# Substitutions in a nanobody designed against YbeY

The target was YbeY, a bacterial RNase involved in rRNA maturation. Its site combined a helix, the face of several strands and neighbouring loops, with a mix of charged and nonpolar side chains.

Target sequence, possibly one domain of the protein: MISVLIKSAKKFGFQEDQLRSVVRKILKKYHFDNCELSLVFVEPSEILRLNQKYRALNEATSVLTFFQGQAYPPAGRVNPKRKQGITPEKFLLLGDIVLCPEVAKEKNLTINFLLEHGIRNLLSEIPTAESLRT

Starting nanobody: QVQLVESGGGLVQAGGSLRLSCAASGFTFEVWRMEWYRQAPGKEREGVAIISGLGHGTRYADSVKGRFTISRDNAKNTVYLQMNSLKPEDTAVYYCNVGIRGAPNTLTNYWGQGTQVTVSA

A model of the two together, with the target as the first chain:
Amino acid sequence: MISVLIKSAKKFGFQEDQLRSVVRKILKKYHFDNCELSLVFVEPSEILRLNQKYRALNEATSVLTFFQGQAYPPAGRVNPKRKQGITPEKFLLLGDIVLCPEVAKEKNLTINFLLEHGIRNLLSEIPTAESLRT
Amino acid sequence: QVQLVESGGGLVQAGGSLRLSCAASGFTFEVWRMEWYRQAPGKEREGVAIISGLGHGTRYADSVKGRFTISRDNAKNTVYLQMNSLKPEDTAVYYCNVGIRGAPNTLTNYWGQGTQVTVSA
């Protein structure tokens, strides 16, 4: 199951079902399943604020990513065999892709290009088998 | 130091409502996914609701969908769970949760101590 949570796409003229289809296609191309990510569409002022606060950069960018990487079930007393409810067993919560269509247009970048770029950034943060050996 | 403190639990009759709060501190609240879990006596802890960080996307367990609403107030570093149309089977200790990547780039799950919700018939 690939879950895509979307905020404010309609305000910027994007169709949510089309965005979900593109994201699922990209994740399947990279052989990923059982994960969730969110898409957030924002104005240049908001992405500038985020870039300043969390990246120490004073510029509006076309895309930012915030990796969470929480595997379900979380560590602790949560039963991993429970299959009903919010998150399937061994489900990976990737994080957020923040998109600014106005900056993307200024830089002549498509939303589909930025979606793939953002997904690659999130996937690059996942611990590999090599990190587990050390 | 990451801290999560739940409040707002209590005793309520079936059909009633409660609003739970989770006060969060010690991390950059607005960028992290927050979740509510619950654990009934003799049962295993189960997920109830999630809210994404910047996207504010929500997801609910089927058993609470349409009755419970998760929300967040980033100015107050607080996550809420509005519980309406409560049923005796909602009786549980309710916990909030966040998973944070720390140094050295490890994922650590933090839990509050929980707040008791008891729904009488």
């Amino acid at each position: 199951m690939i879950s895509v949570l979307i905020k404010s796409a309609k305000k910027f003229g994007f169709q949510e079902d089309q965005l979900r289809s593109v994201v699922r296609k990209i994740l399947k191309k990279y052989h990923f399943d059982n994960c969730e990510l969110s898409l957030v569409f924002v104005e240049p002022s908001e992405i500038l604020r985020l870039n300043q606060k969390y990246r120490a950069l004073n510029e509006a960018t076309s895309v930012l990513t915030f990796f969470q990487g929480q595997a379900y079930p979380p560590a602790g007393r949560v039963n991993p065999k429970r299959k009903q409810g919010i998150t399937p067993e061994k489900f990976l919560l990737l994080g957020d892709i923040v998109l600014c269509p106005e900056v993307a247009k200024e830089k002549n970048l498509t939303i589909n290009f930025l979606l793939e770029h953002g997904i690659r950034n999130l996937l690059s943060e996942i611990p590999t088998a090599e990190s587990l050996r050390t | 130091q990451v801290q999560l403190v739940e409040s707002g639990g209590g005793l309520v009759q079936a059909g009633g409502s409660l609003r739970l709060s989770c006060a969060a501190s010690g991390f950059t609240f607005e960028v992290w996914r927050m979740e509510w879990y619950r654990q009934a006596p003799g049962k295993e802890r189960e997920g109830v609701a999630i809210i994404s960080g910047l996207g504010h996307g929500t997801r609910y367990a089927d058993s609470v969908k349409g009755r419970f609403t998760i929300s967040r107030d980033n100015a107050k570093n607080t996550v809420y769970l509005q519980m309406n149309s409560l049923k005796p089977e909602d009786t549980a200790v309710y916990y909030c949760n966040v998973g944070i990547r720390g140094a050295p780039n490890t994922l650590t799950n933090y839990w509050g101590q929980g707040t008791q919700v008891t729904v009488s018939a």

Nobody measured binding here; all structures and outcomes came from computational prediction. Numbering is sequential along each chain and follows no antibody scheme. Each candidate was made from, and compared with, the parent sequence, meaning the best design up to that point.

## E30Q

Binder Glu30, in CDR1, formed salt bridges with target Arg49 and Lys53 and hydrogen-bonded to Tyr54, but lay near the target's negative Glu46. Glutamine underperformed badly in silico, leaving no reliable pose. Losing the salt bridges probably cost more than relieving the repulsion gained.

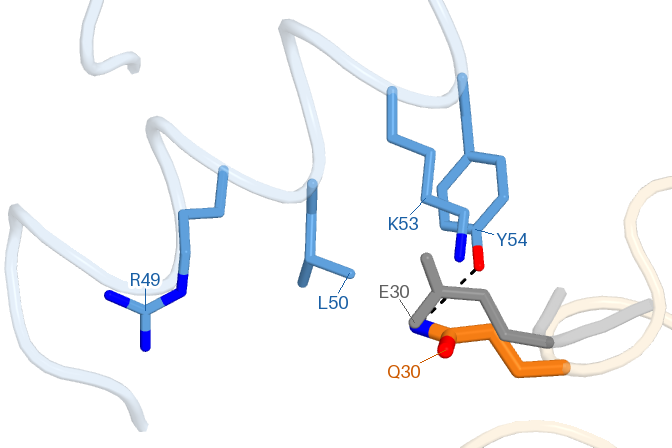
E30Q is shown with the old side chain in gray, the new one in orange, and target Arg49, Leu50, Lys53 and Tyr54 in blue. Only one of the repeated predictions is pictured each time, with dashes for its possible hydrogen bonds; a bond that most other predictions lack is treated as absent in the text.

## G99N

Gly99 in CDR3 only grazed target Gln70. Asparagine performed about level with the parent sequence and was not kept. It brushed target Gln68 and Gln70, and in a shifted pose binder Arg101 gained a salt bridge to target Glu125 while some framework packing disappeared. These effects may have cancelled.

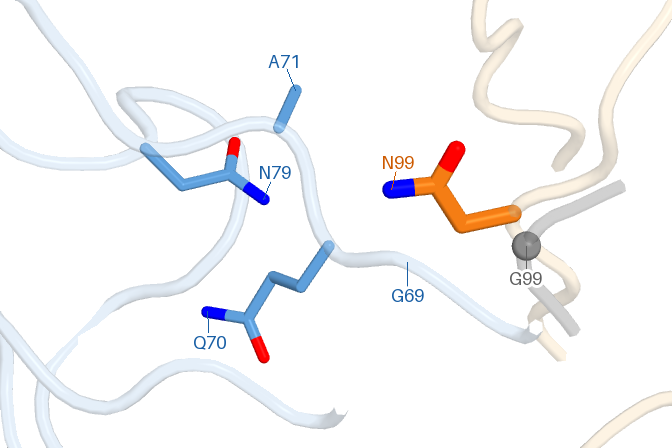
G99N is shown beside target Gly69, Gln70, Ala71 and Asn79.

## N105G

Asn105, also in CDR3, had no stable contact with the target. The glycine candidate outperformed in silico and became the parent sequence. Gly105 merely skimmed target Pro127, and binder Tyr37 stopped packing against target Tyr72, so the contacts did not explain the gain.

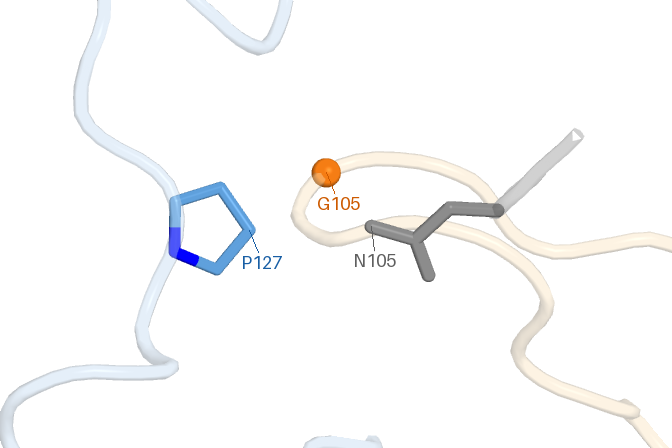
N105G is shown near target Pro127, with the old binder laid onto the new pose.

## G47N

Framework Gly47 shared a backbone-to-backbone hydrogen bond with target Pro74. With asparagine, the design underperformed in silico. That bond vanished, the pose moved, and binder Arg101 came off target Phe67. A side chain here may have hindered the target loop's approach.

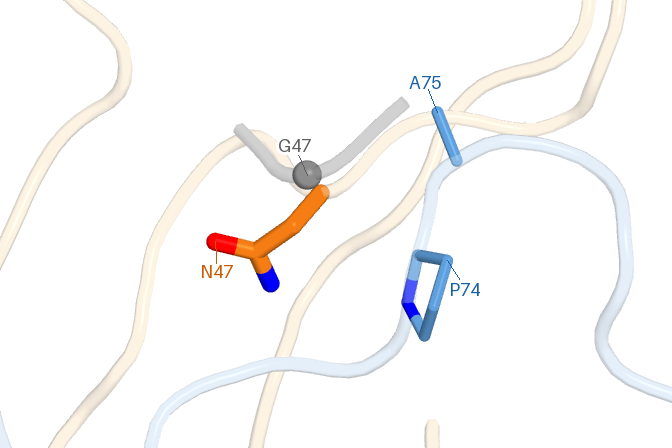
G47N is shown beside target Pro74 and Ala75.

## E30N, G55R and G105Y

This candidate replaced the binder's salt-bridging Glu30, its CDR2 Gly55, whose backbone bonded to target Asp96, and its Gly105, near target Pro127. It underperformed by a wide margin and could not be placed with confidence. Losing the Glu30 charge was a plausible cause, given E30Q, but no substitution was isolated.

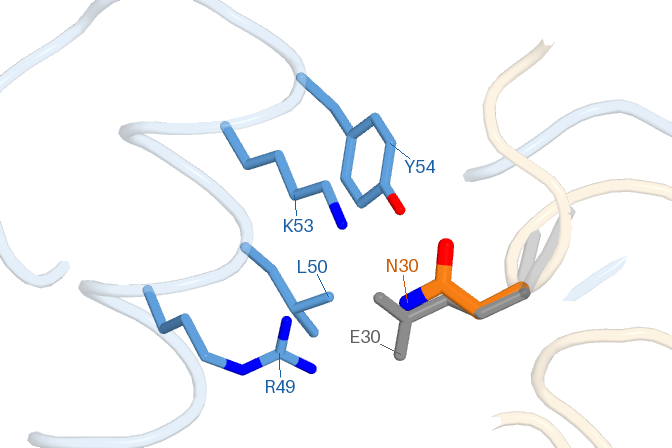
E30N is shown with target Arg49, Lys53 and Tyr54, the variant laid onto the earlier design's pose.

## I50V

Ile50 in CDR2 lightly touched target Tyr72. Valine, one carbon smaller, underperformed in silico and made only a faint contact with target Leu93. The longer side chain perhaps reached these nonpolar loop residues more easily.

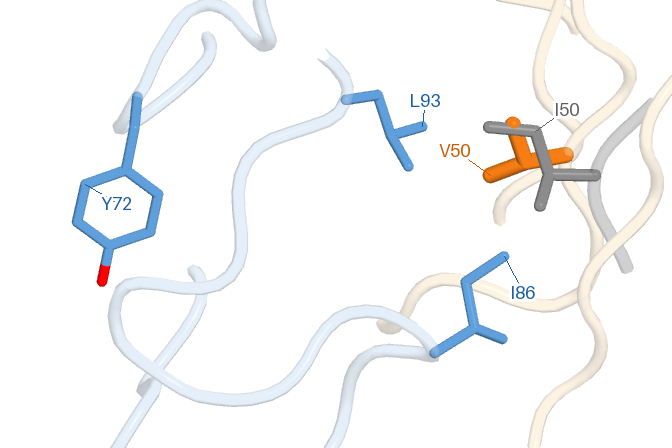
I50V is shown among target Tyr72, Ile86 and Leu93.

## V31E

Val31 in CDR1 rested against target Tyr54 and Phe66, with its backbone bonded to Gln68. Glutamate underperformed severely, and the prediction gave no dependable pose. Pressing a charge against two aromatic rings likely meant shedding water with little compensation.

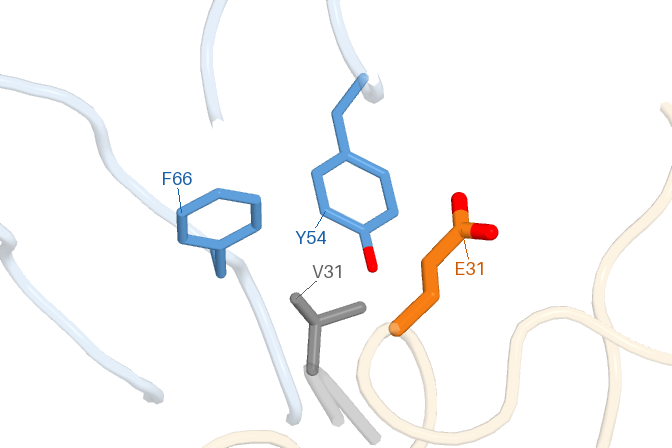
V31E is shown with target Tyr54 and Phe66.

## T28P, A103G and L107G

Thr28 in CDR1 leaned on target Tyr54. In CDR3, Ala103 had no lasting contact and Leu107 brushed target Gln70. Together the substitutions outperformed the parent sequence in silico, and all three were carried forward.

Pro28 still leaned on the same tyrosine, while neither glycine held a contact. Proline restricts a backbone and glycine frees it, so loop shape may have improved, but no single change could be credited.

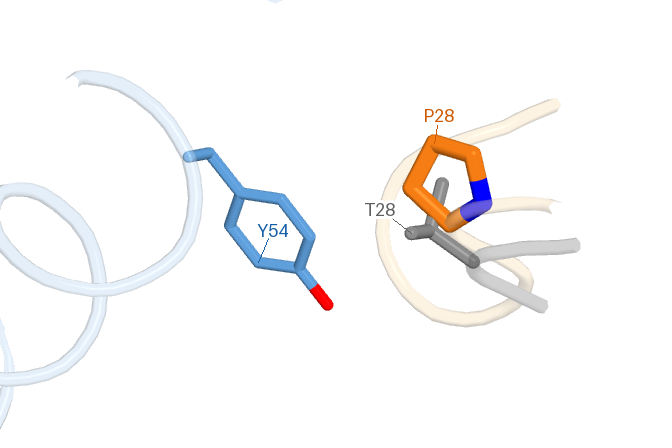
T28P is shown beside target Tyr54.

## N97S

Asn97, at the base of CDR3, made no consistent target contact. The serine candidate underperformed in silico. Serine made none either, although the pose shifted, and the contacts left the loss unexplained.

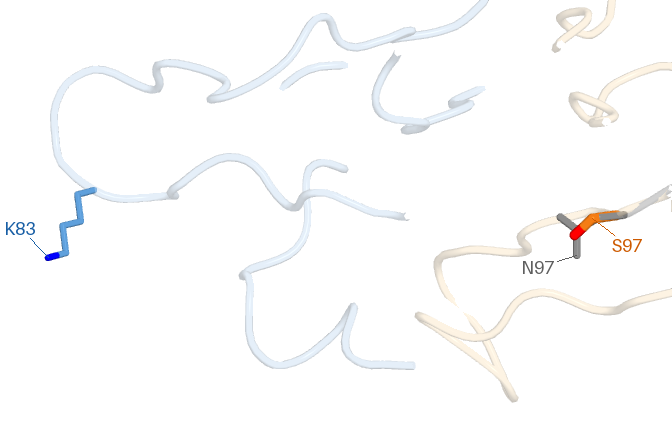
N97S is shown with target Lys83.

## V31P, G53Y and L54F

Binder Val31 lay against target Tyr54 and Phe66. In CDR2, Gly53 grazed target Gln68 and Asp96, while Leu54 packed against target Leu50, Phe66 and Asp96 and bonded through its backbone to Lys7 and Asp96. The combination greatly underperformed in silico.

Pro31 kept valine's contacts, Tyr53 bonded to target Arg49, and Phe54 additionally reached target Val40 and Val98. However, the pose moved, position 54 lost its backbone bonds, and binder Glu30 lost hold of target Tyr54. The added bulk may have displaced more valuable interactions, though the blame could not be divided.

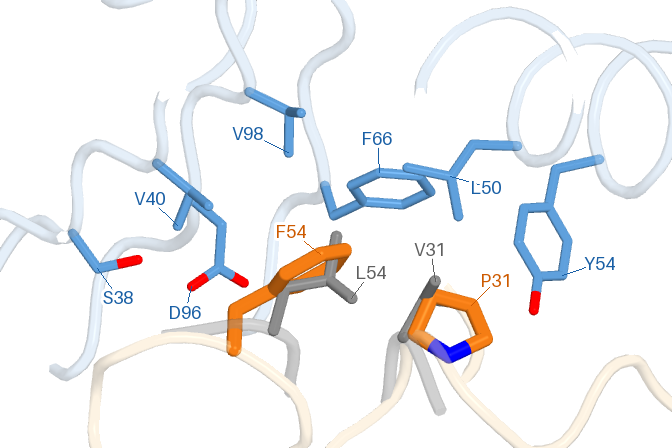
L54F and V31P are shown with target Val40, Leu50, Tyr54, Phe66, Asp96 and Val98.

## G47W

In this parent sequence, framework Gly47 just touched target Pro74 and Val78. Tryptophan underperformed in silico. Its ring only skimmed the target loop around Pro73, and the shifted binder lost hydrogen bonds from Arg33 to target Gln68 and from Leu54 to target Lys7. As with asparagine, there seemed to be little room for a side chain.

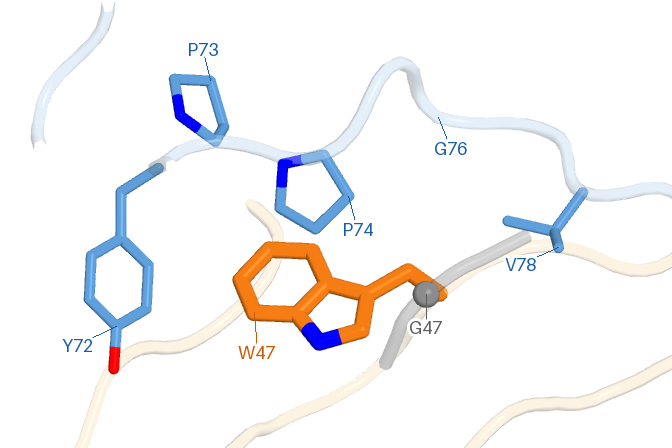
G47W is shown along target Tyr72, Pro73, Pro74, Gly76 and Val78.

## G53Q

Binder Gly53, in light contact with target Gln68 and Asp96, was changed on its own. Glutamine underperformed heavily, with no trustworthy pose. This CDR2 turn probably needed glycine's small size or its backbone freedom.

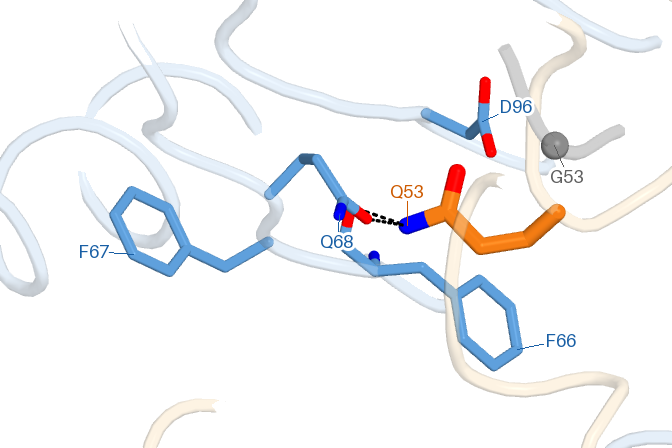
G53Q is shown with target Phe66, Phe67, Gln68 and Asp96.

## S52A, G53D and G102D

Ser52 and Gly53 in CDR2 both brushed target Gln68 and Asp96, whereas Gly102 in CDR3 had no steady partner. In silico, the candidate underperformed by a large margin and found no convincing placement. Aspartate at 53 could have crowded the turn and repelled target Asp96, but the other substitutions may have contributed.

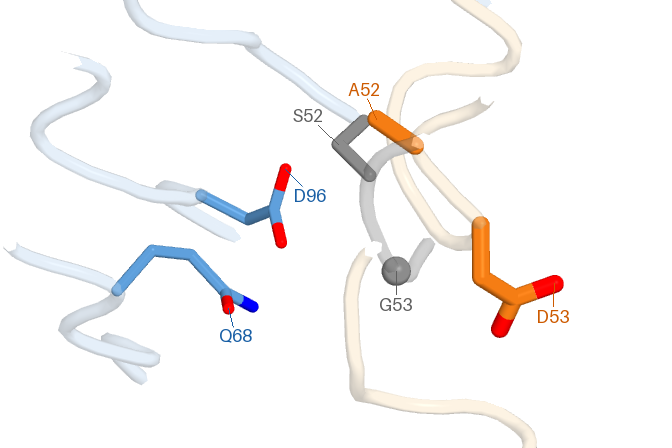
G53D and S52A are shown near target Gln68 and Asp96.

## S52T

Here binder Ser52, at the fringe of target Gln68 and Asp96, was replaced alone. Threonine outperformed in silico and entered the parent sequence. It lightly touched target Glu36 and Gln68, and the pose shifted, with binder Ile50 now packed against target Ile86. Keeping the hydroxyl while adding a methyl group may have seated CDR2 better.

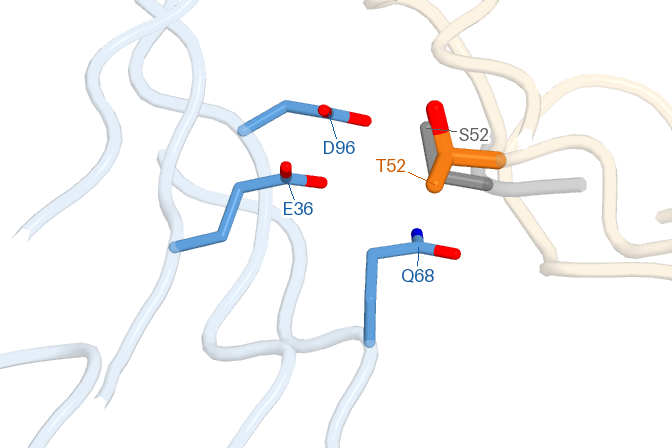
S52T is shown with target Glu36, Gln68 and Asp96.

## L54S

Binder Leu54 nestled against target Leu50, Phe66 and Asp96, its backbone bonded to Lys7 and Asp96. The serine candidate underperformed drastically, and its pose was too uncertain to interpret. A small polar side chain presumably could not cover this largely hydrophobic patch.

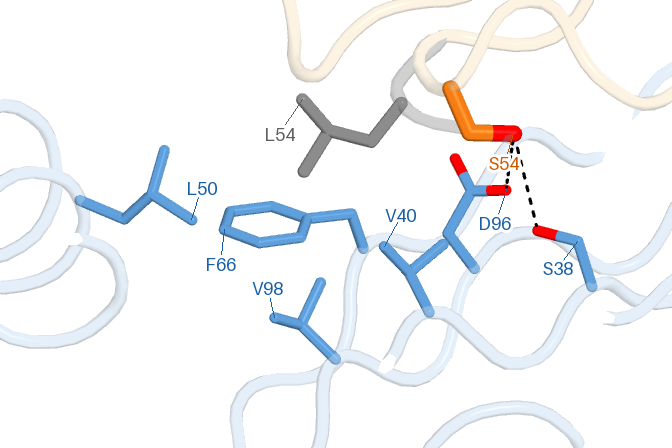
L54S is shown with target Val40, Leu50, Phe66, Asp96 and Val98.

## N109F

Asn109 in CDR3 hydrogen-bonded to the backbone of target Tyr72. Phenylalanine underperformed in silico. It packed along target Tyr72, Pro73 and Pro74 but could not make that bond, and the link from binder Leu54 to target Lys7 also went. The new packing apparently did not repay the lost hydrogen bonds.

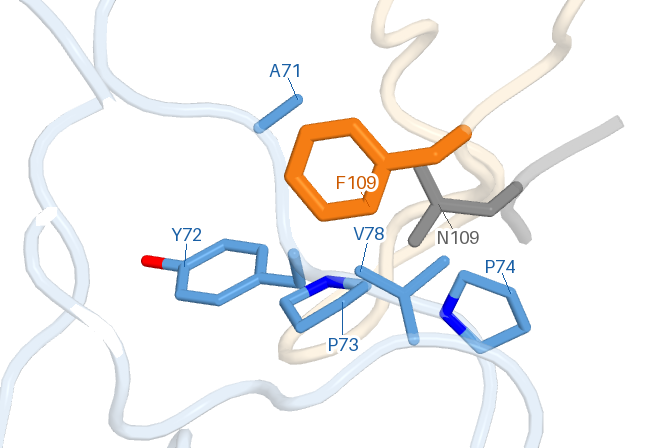
N109F is shown beside target Tyr72, Pro73 and Pro74.

## G53T

By now the backbone of binder Gly53 was hydrogen-bonded to target Gln68. With threonine, the design underperformed sharply in silico. Thr53 packed against Gln68 and bonded to target Asp96, but the backbone bond was lost, as was binder Arg33's packing against Gln68. This again suggested that the turn depended on glycine.

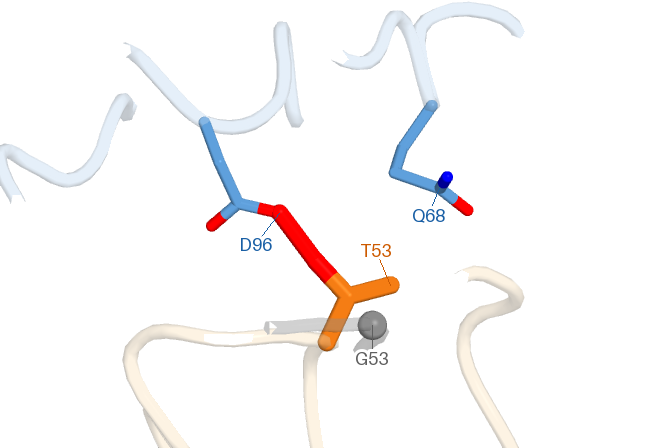
G53T is shown with target Gln68 and Asp96.

## L54P

Binder Leu54 supplied packing against target Leu50 and Phe66 and backbone bonds to Lys7 and Asp96. Proline underperformed in silico, though less than serine had. It only grazed target Lys7, Val40 and Asp96, and the backbone bonds from binder positions 54 and 55 disappeared.

Proline has a short reach and no backbone NH, which likely disrupted the turn. New packing, of binder His56 against target Leu5 and Lys7 and of binder Glu46 against target Gln84, may have softened the loss.

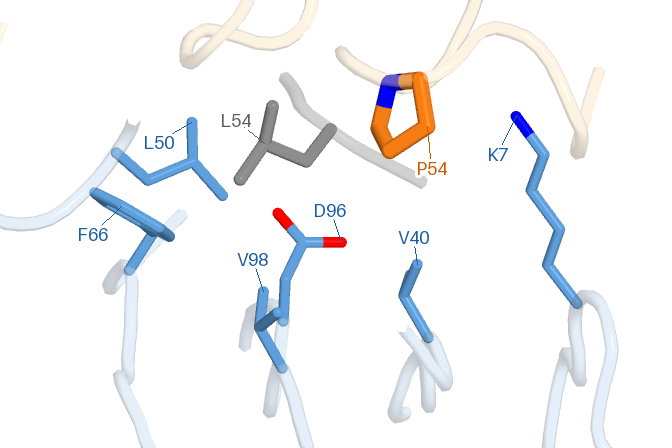
L54P is shown with target Lys7, Val40, Leu50, Phe66 and Asp96.

## The design with T28P, S52T, A103G, N105G and L107G

The best design overall was the S52T candidate: QVQLVESGGGLVQAGGSLRLSCAASGFPFEVWRMEWYRQAPGKEREGVAIITGLGHGTRYADSVKGRFTISRDNAKNTVYLQMNSLKPEDTAVYYCNVGIRGGPGTGTNYWGQGTQVTVSA

It far outperformed the starting nanobody in silico, although its predicted interface was only moderately confident.

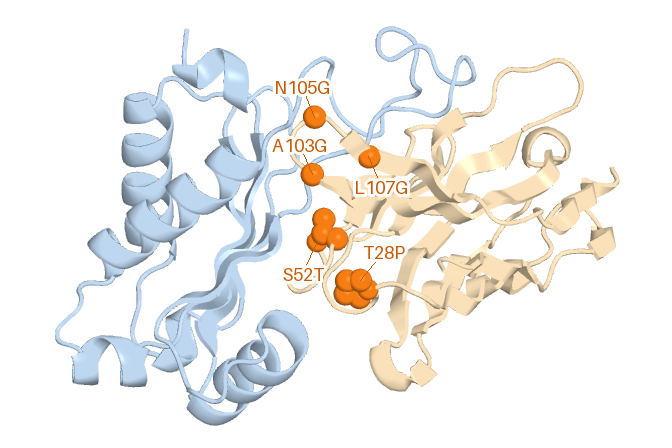
The whole final complex is shown with the target in pale blue, the binder in pale orange, and side chains that differ from the start as orange spheres.

## What this target wants from a binder

In CDR1, the predictions favored a negative charge at position 30, facing target Arg49 and Lys53, and a compact nonpolar residue at 31, against target Tyr54 and Phe66. In CDR2 they favored isoleucine at 50, threonine at 52, glycine at 53 and leucine at 54. The leucine covered target Leu50 and Phe66, while the backbone of binder positions 53 to 55 bonded to target Gln68, Lys7 and Asp96. At CDR3 position 109, a hydrogen-bonding side chain was preferred to an aromatic one.

Binder Arg33 against target Gln68, and binder Arg59 paired with target Glu36, also supported the modelled interface, though neither was varied. Pro28 and the new CDR3 glycines were favored too, with only Gly105 tested alone.

The predictions argued against neutralizing binder position 30, putting an acid at 31, adding side chains at 47 or 53, or shortening 50, 54 or 97. They favored small changes around the main contacts, since extra packing repeatedly failed to make up for lost hydrogen bonds.